Designing a minibinder against an unannotated Actinomycetes protein

The target is an unannotated protein from an Actinomycetes bacterium, possibly a single domain of it.

Target sequence: MEACGLINNSDARVLKEAWVLSSSIRSNAMLYLNKRTDVLPLDRQQLEGIARLSGYPRGGASSLEQDYLAATRRGRAVFEKLFFD

The starting minibinder has 92 residues: SIKDSVLEFFSMIMGVKFREVPDPAAVPPGDIAPSPRGKSDRFALEADDGEEYIVEYAYDPDDEVLDLKITLVSDPSKTMELRMEVDESELN

Modelled complex:
Amino acid sequence: MEACGLINNSDARVLKEAWVLSSSIRSNAMLYLNKRTDVLPLDRQQLEGIARLSGYPRGGASSLEQDYLAATRRGRAVFEKLFFD
Amino acid sequence: SIKDSVLEFFSMIMGVKFREVPDPAAVPPGDIAPSPRGKSDRFALEADDGEEYIVEYAYDPDDEVLDLKITLVSDPSKTMELRMEVDESELN
């Protein structure tokens, strides 16, 4: 019996934060763009609209983008550690 | 659906496309217990790099807890299990 694949609390928190942020973006993209998305929009007006729906202040598209990139970078690192060394 | 949410999450995290593929059935079922009023399923994904993963999940709408287990098909000893609170409305 192998006890592999169980993740520590720090790694779980990273993945949960990435899930929450990406889920919020997908939900708000559906509201703003009326389409499902699996990537962050590149259009700045679309990104600003999603940021406003996600609770960012006026002009918050860059902040949303930076939060997204940081969360996905951390989440990807956990994924790669668990599956690829 | 929950499957779509998982697929979209992994695509966003990894920055590559994942697609559903036929389950090879070579990987044994995991030990994710379904809730009495919940949903559970198993499906396979392929990443653009050619690696395949088995996803198993159980979602309990009463607790709003998603239990998610991912197994690498090429090395099934490599798995990830994540439990998290997810609002049912977020699982389009």

The site is mostly helical. The target presents aromatic side chains at Trp19, Phe79, Phe83 and Phe84, and charges at Arg26 and on a loop bearing Arg36 and Asp38. The binder meets them with its first helix and several strands.

Nothing here is measured: structures and binding effects all come from a model. Each step mutates the incumbent, the best binder so far.

1. Where does serine 5 to tyrosine land relative to the starting design? Result: below it in predicted binding. Ser5, on the first helix, rests against target Trp19. Tyrosine keeps that contact and hydrogen-bonds to target Trp19 and Ser23, but binder Phe9, Ser11 and Met14 each lose a contact. The bulky ring may unsettle the helix.

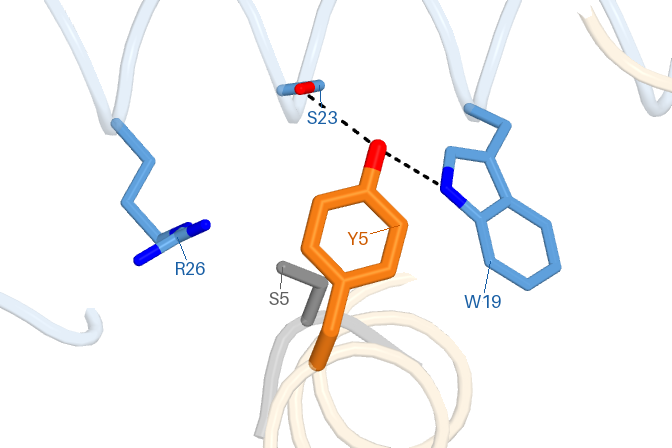
Serine 5 to tyrosine near target Trp19, Ser23 and Arg26, with the old side chain gray, the new one orange and target residues blue. In every panel, a dashed line is a polar contact in that particular model; the text goes by what most predictions agree on, which may be fewer bonds.

2. Are phenylalanine 9 to arginine and glutamate 51 to phenylalanine, together, beneficial, detrimental or neutral? Result: neutral, the model says. Phe9 lies against target Ala18 and Trp19. Arginine keeps Trp19 and hydrogen-bonds to target Ser23, but brings its positive charge close to target Arg26. On the third strand, Phe51 packs against target Phe84, which glutamate only grazed. Gains and costs may cancel.

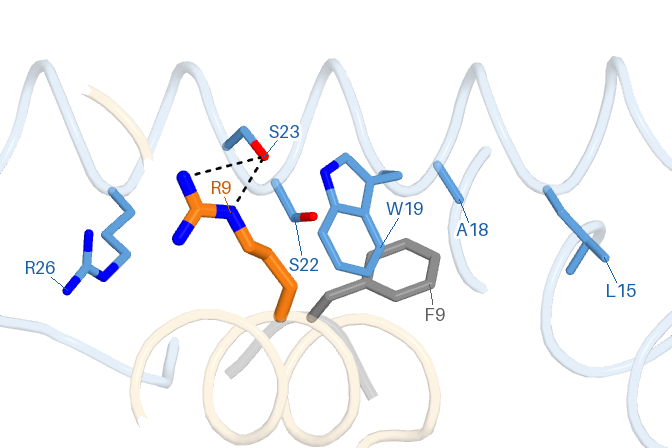
Phenylalanine 9 to arginine, with target Ala18, Trp19, Ser23 and Arg26.

3. Do glutamate 8 to glutamine and glutamate 51 to leucine make a stronger binder? Result: no, it is predicted to bind about as well. Glutamine gives up the helix's salt bridges to target Arg26 and Arg36 and hydrogen-bonds to the backbone of target Ser22. Leu51 settles against target Phe84. Either those bridges matter little or the new contacts compensate.

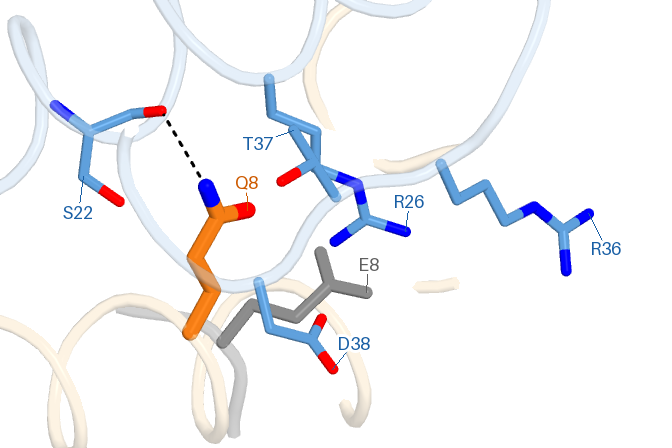
Glutamate 8 to glutamine, with target Ser22, Arg26, Arg36 and Asp38.

4. Any binding penalty from glutamate 81 to isoleucine? Result: none predicted, and no bonus either. On the fifth strand, both side chains only brush the target near Ile7, so a hydrophobic replacement probably has little to bury.

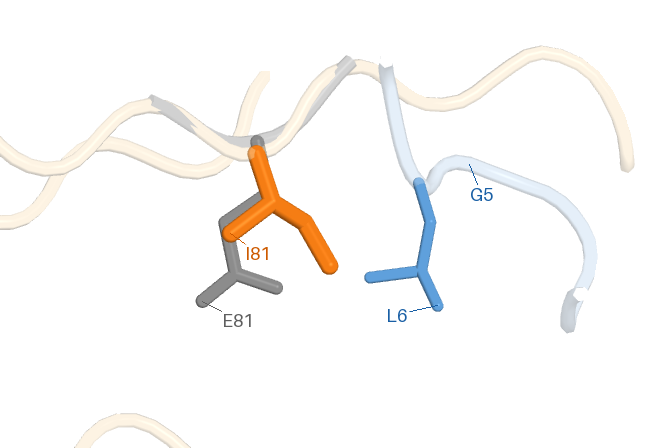
Glutamate 81 to isoleucine, beside target Gly5 and Leu6.

5. Would ordering aspartate 4 to arginine with glutamate 85 to proline give me a better binder? Result: yes, a better one by prediction, and it becomes the incumbent. Glu85, on the fifth strand, had no lasting contact. Proline packs against target Lys16, Trp19 and Val20, and its backbone hydrogen-bonds to Trp19. Arg4 leans on target Arg36, which aspartate hardly reached, despite their like charges. Proline's rigid, nonpolar ring is a plausible explanation, but neither mutation is tested alone.

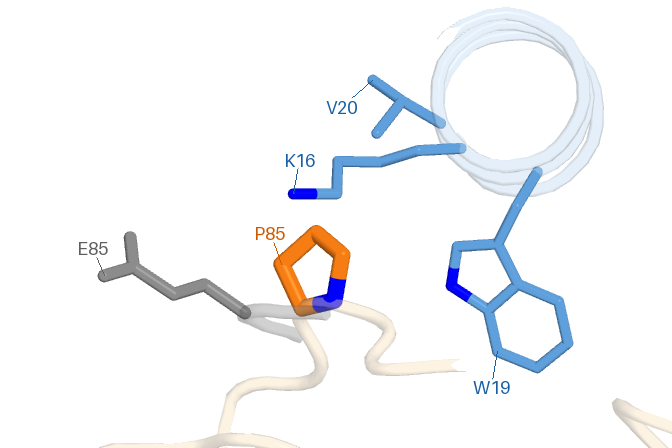
Glutamate 85 to proline, with target Lys16, Trp19 and Val20.

6. Is isoleucine 70 to valine with lysine 78 to glutamate an upgrade over the incumbent? Result: no, it is a predicted downgrade. Both strand positions still touch target Phe83, but binder Leu72 loses target Phe84 and binder Lys17 loses its salt bridge to target Asp38. Valine may fill the space less well, or glutamate may be unwelcome near target Asp85.

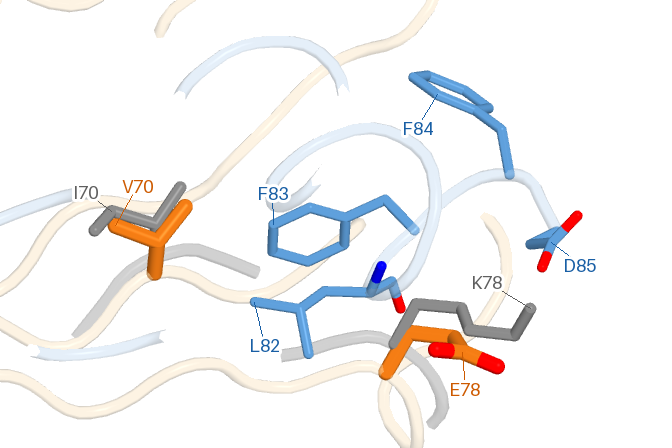
Lysine 78 to glutamate and isoleucine 70 to valine, with target Phe83, Phe84 and Asp85.

7. Where does lysine 78 to phenylalanine with methionine 80 to glutamine land? Result: far below the incumbent in predicted binding. The model cannot place this variant with confidence, so its contacts are unknown. In the incumbent, Lys78 touches target Phe83, and Met80 nestles among target Leu15, Phe79, Leu82 and Phe83. A polar amide probably suits that oily patch poorly, though Phe78 may share the blame.

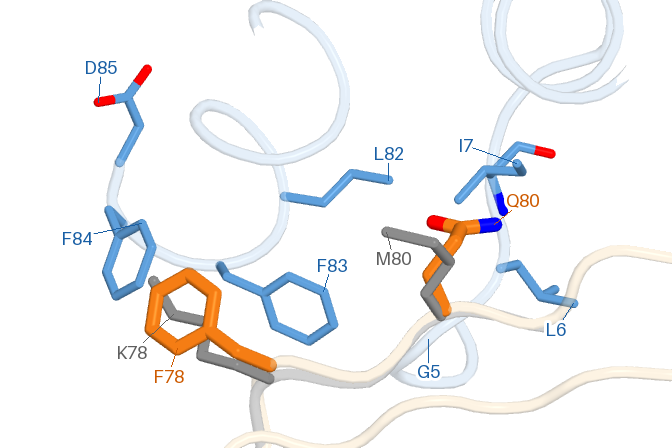
Methionine 80 to glutamine and lysine 78 to phenylalanine, overlaid on the earlier design's pose near target Leu82, Phe83 and Phe84.

8. Is glutamate 51 to asparagine beneficial, detrimental or neutral? Result: beneficial in the model, and it is carried forward. In this background both side chains pack against target Phe84, so the contacts do not explain the gain. Losing the charge may help, although uncharged phenylalanine and leucine brought no net benefit when paired with other mutations.

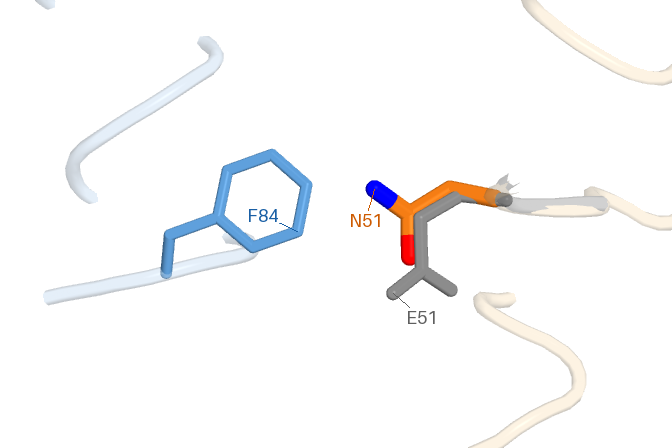
Glutamate 51 to asparagine, beside target Phe84.

9. Is the serine 5 to threonine variant a stronger binder? Result: no, its expected binding is about the same. Ser5 now only skims target Trp19 and Arg26. Threonine, a methyl group larger, packs against Trp19 while neighboring binder Val6 lets go of it, which looks like an even trade.

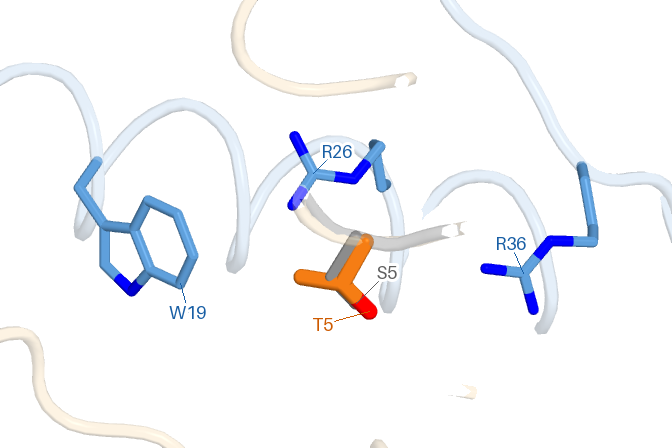
Serine 5 to threonine, with target Trp19, Arg26 and Arg36.

10. Any binding penalty from serine 5 to glutamate? Result: the model finds neither penalty nor bonus. Glutamate turns a glancing contact into a salt bridge with target Arg26. Charged groups give up favorable contact with water to pair, which may cancel the benefit.

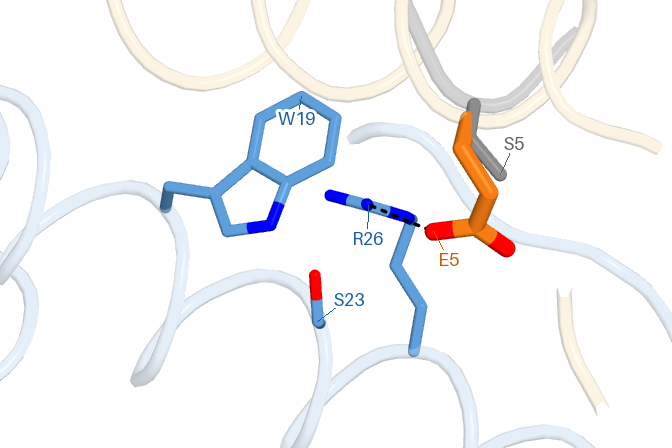
Serine 5 to glutamate, with target Trp19, Ser23 and Arg26.

11. Would ordering isoleucine 13 to aspartate with methionine 80 to arginine give me a better binder? Result: no, a far worse one by prediction. On the helix, Ile13 packs against target Thr72 and Phe79; aspartate leaves both for target Ser22 and a salt bridge with target Arg26. Arg80 hydrogen-bonds to the backbone of target Leu82 but loses target Leu15 and Phe79. Putting charges into hydrophobic positions is the likely cost, though their shares cannot be separated.

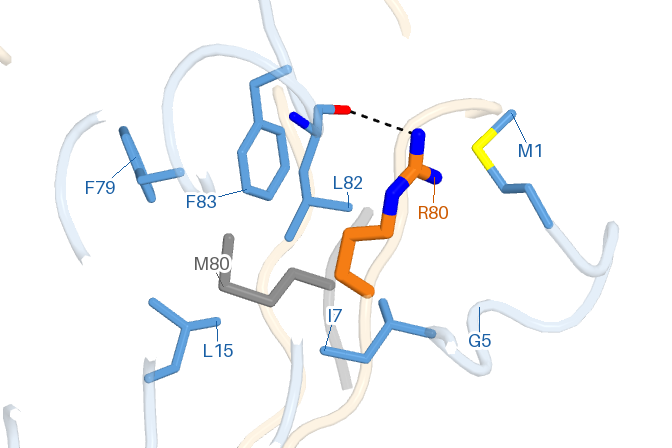
Methionine 80 to arginine, with target Leu15, Phe79, Leu82 and Phe83.

12. Is glutamate 90 to serine an upgrade? Result: no, it is a sideways move in predicted binding. In the binder's tail, glutamate skirts target Ser23 and Arg26, and serine just reaches target Ser27. Such faint contacts probably leave little to gain or lose.

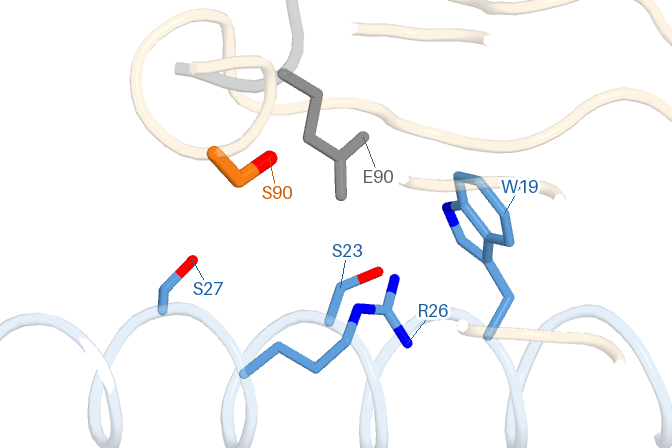
Glutamate 90 to serine, with target Ser23, Arg26 and Ser27.

13. Where does phenylalanine 9 to methionine land? Result: above the incumbent in predicted binding, so it takes over. Methionine gives up target Ala18, keeps Trp19 and extends along the same helix to Ser22, Ser23 and Arg26. Binder Met12 also gains target Ile25 and a backbone hydrogen bond to target Tyr68. A flexible chain seems to fit this surface better than a ring, and methionine avoids the like-charge pairing that arginine brought in step 2.

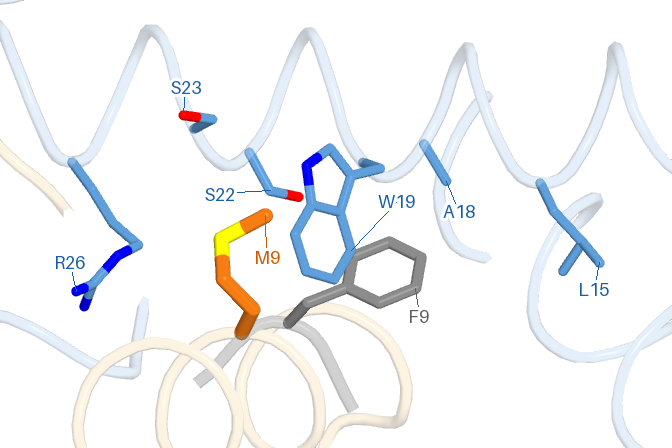
Phenylalanine 9 to methionine, with target Ala18, Trp19, Ser22, Ser23 and Arg26.

14. Is methionine 84 to phenylalanine beneficial, detrimental or neutral? Result: detrimental, the model predicts. On the fifth strand, Met84 touches target Leu15, Lys16 and Trp19. Phenylalanine loses Leu15, and adjacent binder Pro85 loses target Val20 and its backbone hydrogen bond to Trp19. The stiff ring may nudge the strand out of place.

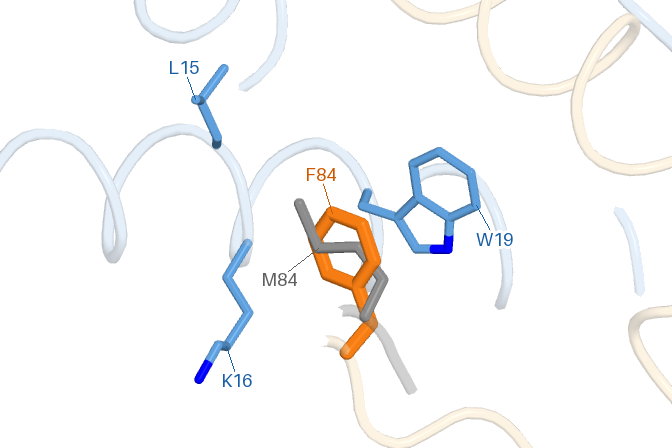
Methionine 84 to phenylalanine, with target Leu15, Lys16 and Trp19.

15. Does glutamate 81 to tryptophan make a stronger binder? Result: no, computed binding is about level. A marginal contact becomes a backbone-to-backbone hydrogen bond with target Gly5. That bond does not involve the ring, and, as with isoleucine, extra hydrophobic bulk here appears to add little.

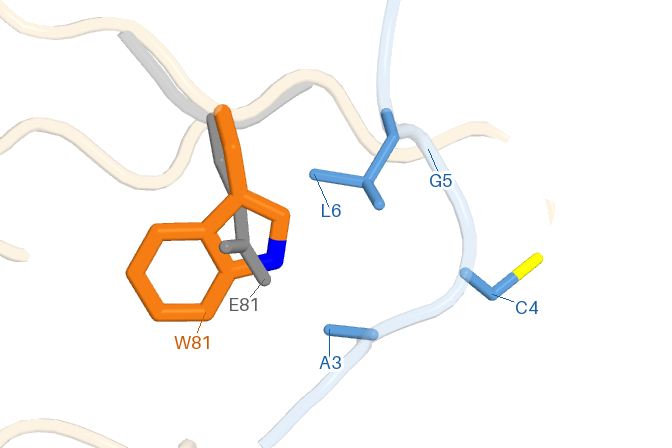
Glutamate 81 to tryptophan, with target Cys4, Gly5 and Leu6.

16. Any binding penalty from serine 11 to leucine? Result: yes, a large predicted penalty. Both residues touch target Asp38, but with leucine, binder Ser5, Glu8 and Met9 lose contacts with target Arg36, Asp38 and Arg26, respectively. New packing by binder Phe10 and Ile13 does not make up the difference. A larger, greasy side chain beside a charged loop probably shifts the helix.

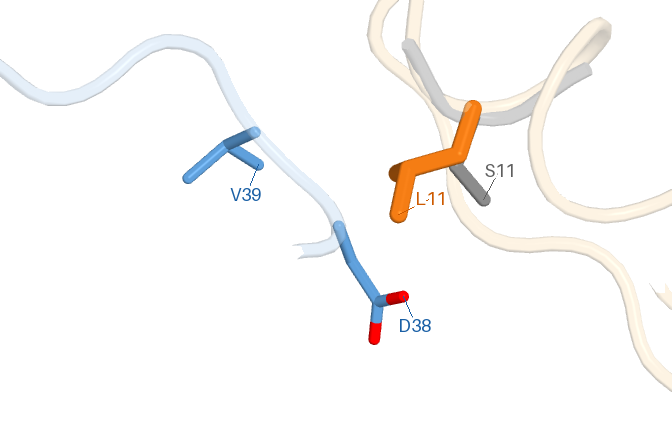
Serine 11 to leucine, with target Asp38 and Val39.

17. Would ordering phenylalanine 10 to tryptophan with methionine 84 to phenylalanine give me a better binder? Result: no, a worse one is predicted. On the helix, Trp10 keeps target Trp19 and adds target Leu15 and Phe79. Binder Phe84 again loses Leu15, and binder Pro85 again loses its hydrogen bond. Position 84 alone was harmful in step 14, and tryptophan does not rescue it.

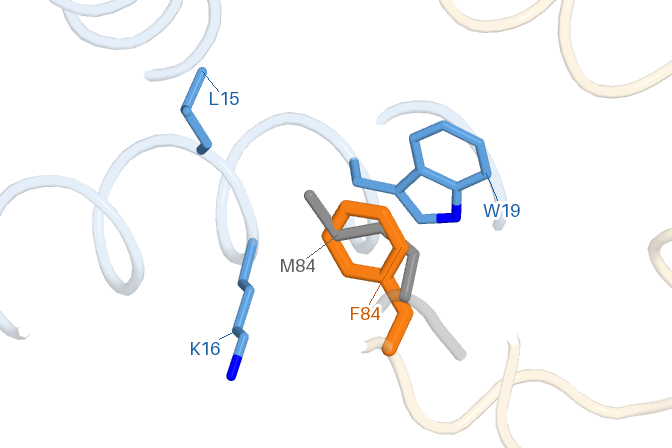
Methionine 84 to phenylalanine in the double mutant, with target Leu15, Lys16 and Trp19.

The best design comes from step 13 and carries aspartate 4 to arginine, phenylalanine 9 to methionine, glutamate 51 to asparagine and glutamate 85 to proline. Its predicted binding is far better than the start's, with a confidently modelled interface.

Final sequence: SIKRSVLEMFSMIMGVKFREVPDPAAVPPGDIAPSPRGKSDRFALEADDGNEYIVEYAYDPDDEVLDLKITLVSDPSKTMELRMPVDESELN

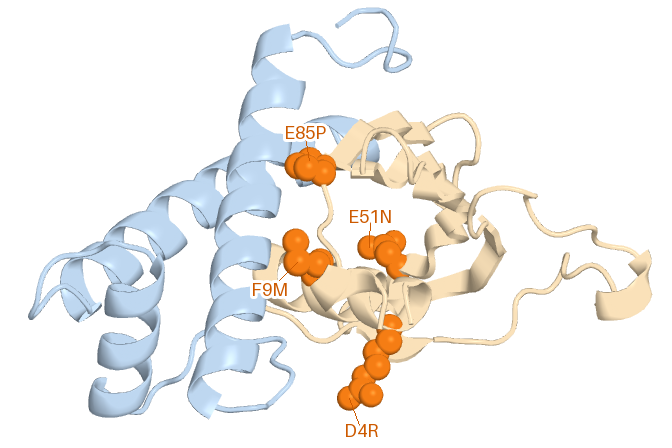
The final complex, with the target pale blue, the binder pale orange and the side chains that differ from the start as orange spheres.

What does this target want? The predictions favor close nonpolar packing around its Trp19, with flexible methionines at binder positions 9 and 84, joined by Ile13 and Pro85. They also favor hydrophobic cover for target Phe79 and Phe83, supplied by binder Met80, Ile70 and their neighbors, and asparagine at position 51 beside target Phe84. The evidence for positions 13, 70, 80 and 85 comes only from paired mutations. Near the target's charged loop, small, polar Ser11 is preferred, while binder Met12 spans target Arg26, Asp38 and Tyr68.

The predictions discourage tyrosine at binder position 5, leucine at 11, phenylalanine at 84 and, less certainly, polar or charged residues at 13 and 80. Positions 81 and 90 tolerate the changes tried without rewarding them, and a new salt bridge or hydrogen bond does not by itself improve modelled binding.